The target is a GCN5-related N-acetyltransferase from Dinoroseobacter.

Target sequence: MTGPLPELRTARLHLRPLAPGDAAALARIAGHPKVAPNIFVATIPWPEVEAAALIARDTWRGTLGFRLAICLPEGRMIGSIGVSRQPHIFYFLDPDSWGRGYAREAVRAFADAVQTRFDLPVLGAEVFTDNPASGKVLKACGFARTGQSMATSRARLEPAPVFLYERRQPEKALS

Starting minibinder: SPEAEYRRIKDQYEQLADDIKGVQEWLKSVPPDKTDSEEYKEYEKTFEALLKRFAEVGEELKEAEKRRKQ

Predicted structure:
């Protein structure tokens, strides 16, 4: 992993700021029927103009509340990862890129960078209970399940149960 | 149900209002001497598209409101 936020490089991935030109790919990936119900922000289909608005909203400004593109080395965007002000992480990948360890690679690098950069003792996440694959990714990246709650997705008609996850920094330097 | 449909369209309408506000804030954050960039022009197009969509969903909301009151 190399580079400070908002740009990170891993063995196989480049995490970089989203740009307006990413709106079409972001809309296609997040609005995919296999993806949208597992995240909070997208409808099926998801209008490109709304994806463009999300990109503007979640621009890196040196603080929590931003999103990055997850890209392959040749530049193709395969998903996105971000962090809220709670702070909670959230991510998704194009279904065509599932099953290759990319989510685990991205989450580990991003969580490490975010917790270090912002000195966060705890980083949270929420995963719908009917999406166990995401739970496995989080556990592999040092998150532990801490509870349950209900959450709403724009791709679901009703609130649905989520597992709550936390990732703790083992040690923090005092200043 | 007519009530559920109304709520979905209302939520969409409110989301578009937030989206418009967010893009407008971004555009305002750009220094006046840097508004020639392709990025800025793309977000101006986004802003106009959001305003159009907002008006369209606003009309849909009026129709949904009529249906739920029957």
């Amino acid at each position: 992993m190399t580079g400070p936020l908002p740009e990170l490089r891993t063995a196989r991935l480049h995490l970089r700021p989203l740009a307006p030109g990413d709106a079409a790919a972001l809309a296609r990936i997040a609005g995919h029927p296999k993806v949208a119900p597992n995240i909070f922000v997208a409808t099926i289909p998801w209008p490109e103009v709304e994806a463009a608005a999300l990109i503007a909203r979640d621009t890196w400004r040196g603080t929590l509340g931003f999103r990055l593109a997850i890209c392959l080395p040749e530049g193709r965007m395969i998903g996105s990862i971000g962090v809220s002000r709670q702070p909670h992480i959230f991510y998704f990948l194009d279904p065509d890129s599932w099953g290759r360890g990319y989510a685990r690679e991205a989450v580990r690098a991003f969580a490490d960078a975010v917790q270090t950069r912002f000195d966060l003792p705890v980083l949270g996440a929420e995963v719908f209970t009917d999406n166990p694959a995401s739970g496995k990714v989080l556990k592999a990246c040092g998150f532990a399940r801490t509870g349950q709650s209900m959450a709403t997705s724009r791709a679901r008609l009703e609130p649905a149960p989520v597992f709550l996850y936390e990732r703790r920094q083992p040690e923090k330097a005092l200043s | 149900s007519p009530e559920a449909e109304y709520r979905r369209i209302k939520d969409q309408y409110e989301q578009l209002a937030d989206d418009i506000k967010g893009v407008q804030e971004w555009l305002k954050s750009v220094p006046p001497d840097k508004t020639d960039s392709e990025e800025y022009k793309e977000y101006e197009k986004t802003f106009e598209a959001l305003l159009k969509r907002f008006a369209e969903v606003g009309e849909e909301l009026k129709e949904a409101e009529k249906r739920r009151k029957q």

Nothing here is measured in a lab: the structures and the effect of every edit are computational predictions.

## Mutant 1

Leu16→Phe reduces predicted binding. The binder's Leu16, on its first helix, rests against target Glu50, and a rigid ring may fit poorly there. The mutant has no reliable pose to confirm this, so leucine stays.

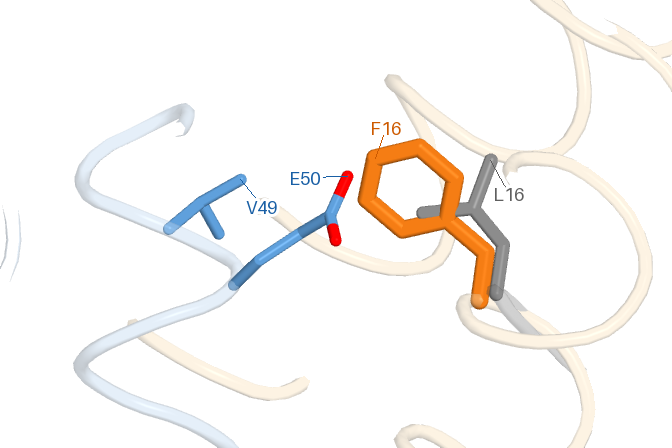
Leu16→Phe near target Val49 and Glu50, with the old side chain gray, the new one orange and target residues blue. Only one of the repeated predictions is pictured each time, with dashes for its possible hydrogen bonds; a bond that most other predictions lack is treated as absent in the text.

## Mutant 2

With Thr46→Met, computed binding goes down sharply. Thr46, on the binder's second helix, sits against target Ala52. Methionine may be too long for such a close approach, though its placement is uncertain. The parent sequence is kept.

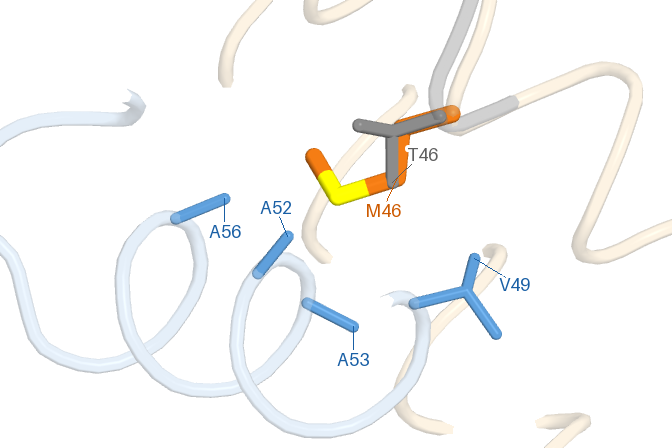
Thr46→Met beside target Val49, Ala52, Ala53 and Ala56.

## Mutant 3

Tyr43→Phe + Thr46→Ile leaves predicted binding essentially unchanged. Phe43 keeps tyrosine's contacts with target Pro20 and Ala56 and adds Ile55. Ile46 still meets target Ala52, perhaps because it branches close to the backbone, as threonine does. Neither edit is adopted.

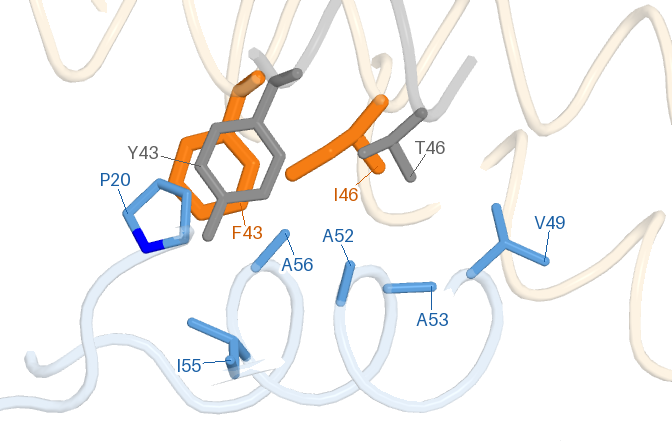
Tyr43→Phe + Thr46→Ile with target Pro20, Val49, Ala52, Ala53, Ile55 and Ala56.

## Mutant 4

Predicted affinity decreases with Arg8→Phe + Leu50→Ala. The binder's Arg8 has no lasting target contact, while its Leu50 lies against target Val49. Shortening the leucine could forfeit that hydrophobic contact, but the pose is uncertain and the edits cannot be separated. Both are dropped.

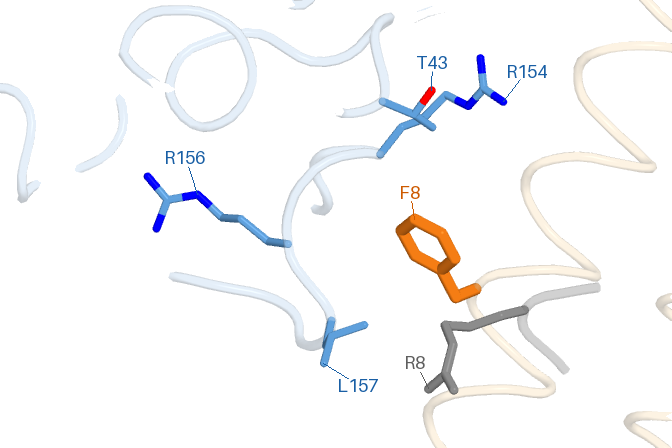
Arg8→Phe near target Thr43, Arg154, Arg156 and Leu157.

## Mutant 5

Gly22→Ala improves the modelled interface. Glycine makes no consistent contact from this spot on the first helix, whereas alanine's methyl group reaches target Arg57. The binder's Tyr43 also gains a hydrogen bond to the backbone of target Ala56. Alanine probably both fills a small gap and steadies the helix. This becomes the parent sequence.

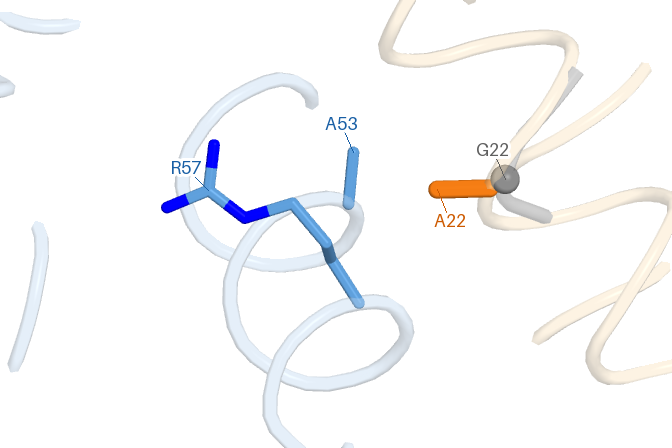
Gly22→Ala beside target Ala53 and Arg57.

## Mutant 6

Leu50→Tyr greatly reduces predicted binding and is discarded. No dependable pose emerges, but a large ring with a polar tip may be a poor substitute for leucine against target Val49.

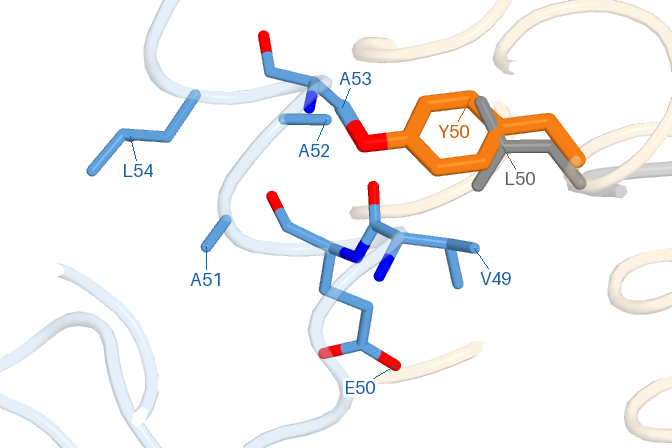
Leu50→Tyr facing target Val49 through Leu54.

## Mutant 7

Computed binding goes down with Ala22→Gly + Glu39→Asp. Glycine gives up the contact with target Arg57, while the shorter Asp39 still touches target Pro20. Undoing the earlier gain at position 22 could be explanation enough. The parent sequence stands.

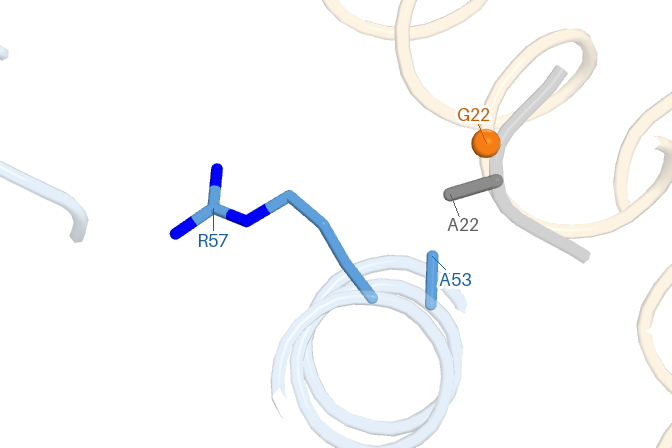
Ala22→Gly beside target Ala53 and Arg57.

## Mutant 8

Under Ala22→Leu + Trp26→Pro, the modelled interface deteriorates badly, and the pair is rejected. In the parent sequence, these residues meet target Arg57 and Ala56, respectively. Leucine may crowd the former, while proline removes a broad ring and tends to break helices. With no trustworthy pose, either could be responsible.

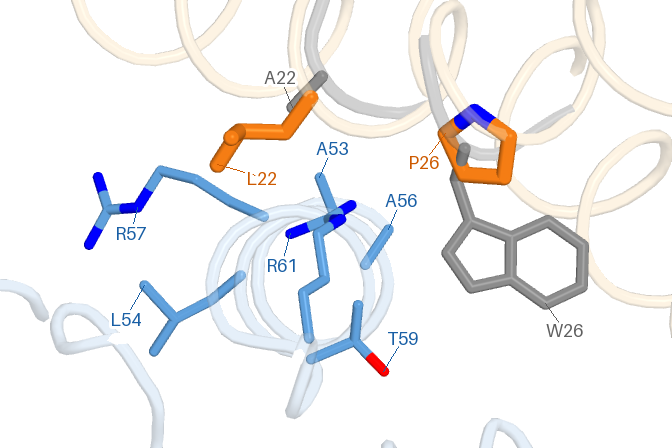
Ala22→Leu + Trp26→Pro laid onto the parent's pose, with target Ala53, Leu54, Ala56, Arg57, Thr59 and Arg61.

## Mutant 9

Tyr43→Phe + Glu59→Lys brings a large increase in predicted affinity. Phe43 loses the hydrogen bond to the backbone of target Ala56, but adds Ile55 to its contacts with Pro20 and Ala56, a nonpolar patch that should suit a plain ring.

Binder position 59 has no persistent target contact before or after, although lysine might ease repulsion from this acidic target. Since Phe43 brought no net gain alongside Ile46, it cannot take sole credit. Both edits are carried forward.

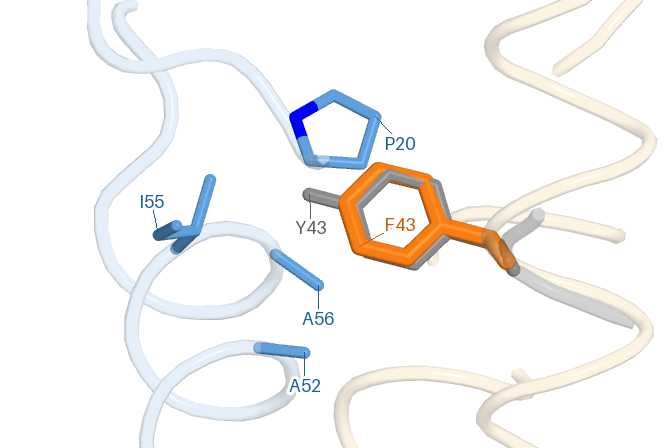
Tyr43→Phe among target Pro20, Ala52, Ile55 and Ala56.

## Mutant 10

Predicted binding falls steeply with Gln12→His + Asp19→Glu. His12 gains a hydrogen bond to target Glu50, where glutamine had no stable contact. Glu19 keeps aspartate's contact with target Ala53 but loses its salt bridge to Arg57, and binder Asp18 loses a backbone hydrogen bond to that arginine.

Both acids sit near the negative charge of target Glu50, but the longer one presses against it, which plausibly worsens the repulsion. Neither edit is kept.

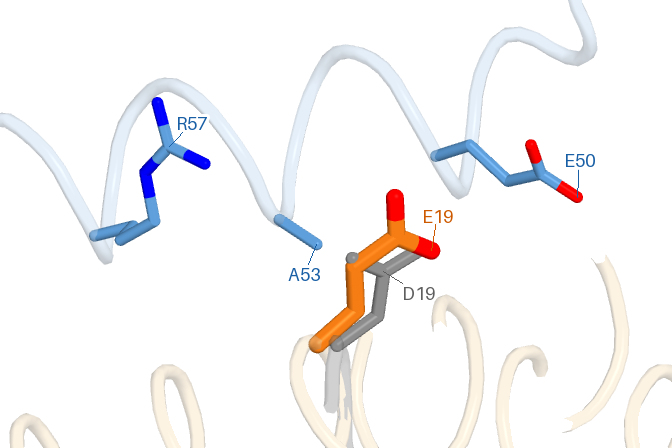
Asp19→Glu with target Glu50, Ala53 and Arg57.

## Mutant 11

Trp26→Val + Glu39→Trp makes computed binding drop heavily. Trp26 spans target Ala56 and Thr59, whereas valine reaches only Ala56. Trp39 touches target Pro20 just as glutamate does, gaining no partner for its bulk. Lost coverage at position 26 may contribute, and the parent sequence remains.

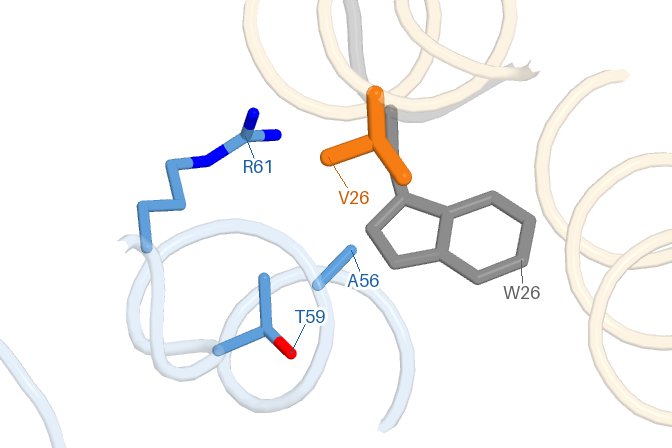
Trp26→Val near target Ala56, Thr59 and Arg61.

## Mutant 12

For Gln12→Tyr + Glu39→Leu, predicted affinity decreases markedly. Gln12 has no regular target partner in the parent sequence, and Glu39 leans on target Pro20. The mutant cannot be placed with confidence, so contacts do not explain the loss. It is set aside.

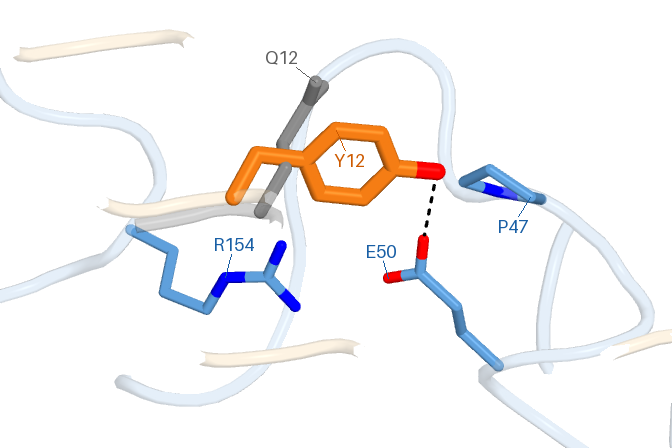
Gln12→Tyr near target Pro47, Glu50 and Arg154.

## Mutant 13

Asp19→Tyr improves predicted binding. The salt bridge to target Arg57 disappears, as does the backbone hydrogen bond from binder Asp18. In exchange, the ring lies across target Glu50, Ala53 and Leu54, and position 19 no longer puts a negative charge beside Glu50.

Glu19 lost the same bonds while keeping its charge, which suggests that broad, neutral packing is worth more here than the salt bridge. Tyr19 joins the parent sequence.

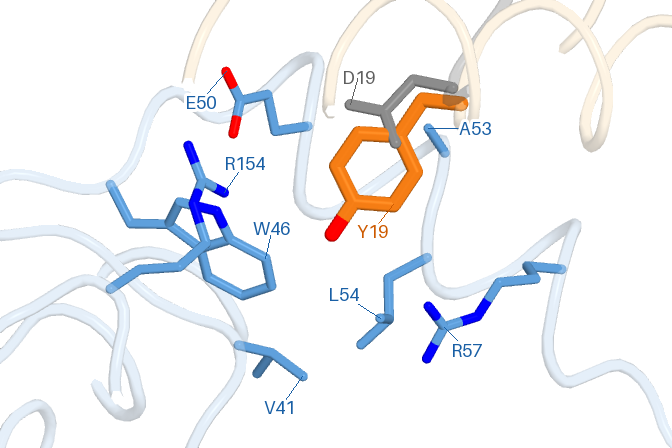
Asp19→Tyr with target Val41, Trp46, Glu50, Ala53, Leu54, Arg57 and Arg154.

## Mutant 14

The modelled interface deteriorates severely with Leu16→Asn + Glu42→Ser. By now Leu16 only grazes target Glu50, and Glu42 rests on target Pro20. Asparagine might weaken the binder's helix, and serine might fall short of the proline, but there is no reliable pose to check. Both edits are left behind.

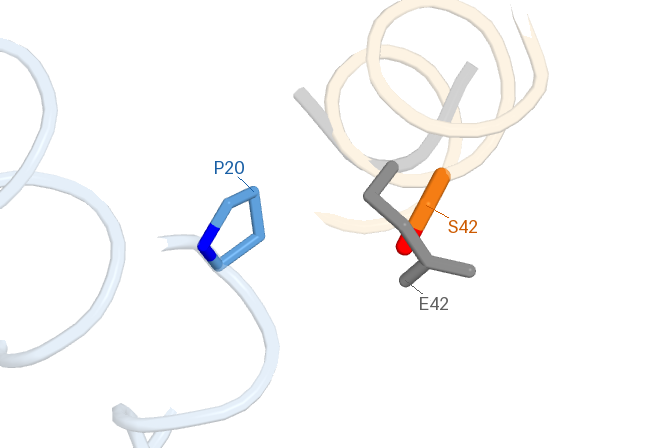
Glu42→Ser laid onto the parent's pose, beside target Pro20.

## Mutant 15

With Ala4→Ile + Gln15→His, computed binding goes up. Ile4 brushes target Leu157, which alanine does not consistently reach, and His15 settles against target Arg154, which glutamine only skims. Two salt bridges also appear: binder Arg7 to target Glu158, and binder Asp11 to target Arg154.

Together, the edits seem to seat the start of the first helix against this target loop, though their shares are unknown. Both are retained.

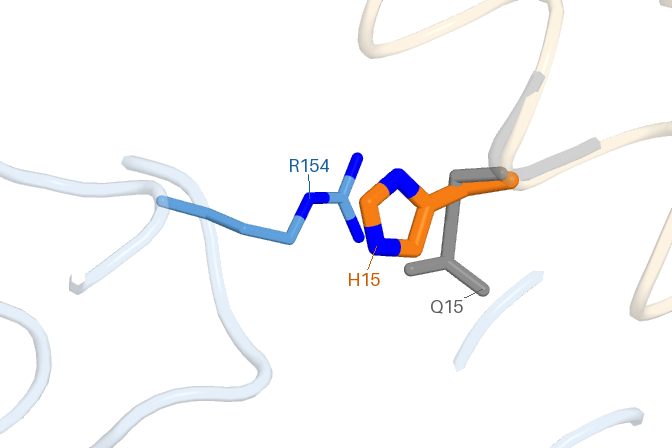
Gln15→His beside target Arg154.

## Mutant 16

Leu16→Met + Ala49→Ile strongly reduces predicted binding. The binder adopts a different pose, in which Met16 and Ile49 lose the light contacts their predecessors make with target Glu50 and Val49. Extra bulk at position 49 or altered packing at 16 could be the cause. The parent sequence is unchanged.

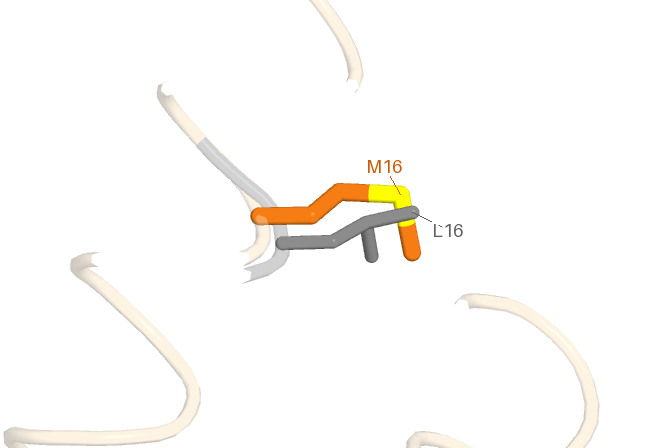
Leu16→Met with the old binder laid onto the new pose, and no target residue close enough to draw.

## What this target wants

The best design is mutant 15, carrying Ala4→Ile + Gln15→His + Asp19→Tyr + Gly22→Ala + Tyr43→Phe + Glu59→Lys. Its modelled interface is confident, and its predicted binding is far better than the starting design's.

Final sequence: SPEIEYRRIKDQYEHLADYIKAVQEWLKSVPPDKTDSEEYKEFEKTFEALLKRFAEVGKELKEAEKRRKQ

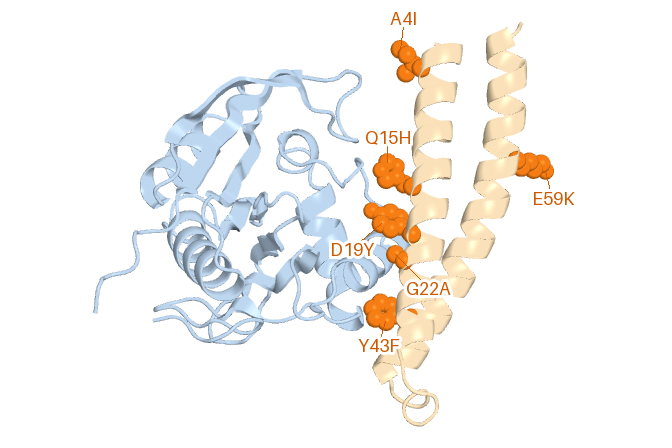
The final complex, with the target pale blue, the binder pale orange and side chains that differ from the start as orange spheres.

The predictions favor two binder helices covering the target helix from Val49 to Arg57. Three aromatic residues supply broad contacts: Tyr19 on target Glu50, Ala53 and Leu54; Trp26 on Ala56 and Thr59; and Phe43 on Pro20, Ile55 and Ala56. Smaller side chains fit between them, with Ala22 against target Arg57, Val23 against Ala53, Thr46 against Ala52 and Leu50 against Val49.

Around the edges, the favored design is more polar. Binder Arg7 and Asp11 pair with target Glu158 and Arg154, His15 lies against Arg154, Gln12 now hydrogen-bonds to Glu50, and Glu39 and Glu42 flank Pro20. Ile4 and Lys59 arrive only in paired edits, so their own value is unresolved.

In the binder, the predictions argue against an acid at 19, glycine at 22, methionine at 46 and large rings at 16 or 50. More tentatively, they discourage giving up Trp26 or replacing Leu16 at all, since every mutant that does so has reduced computed binding.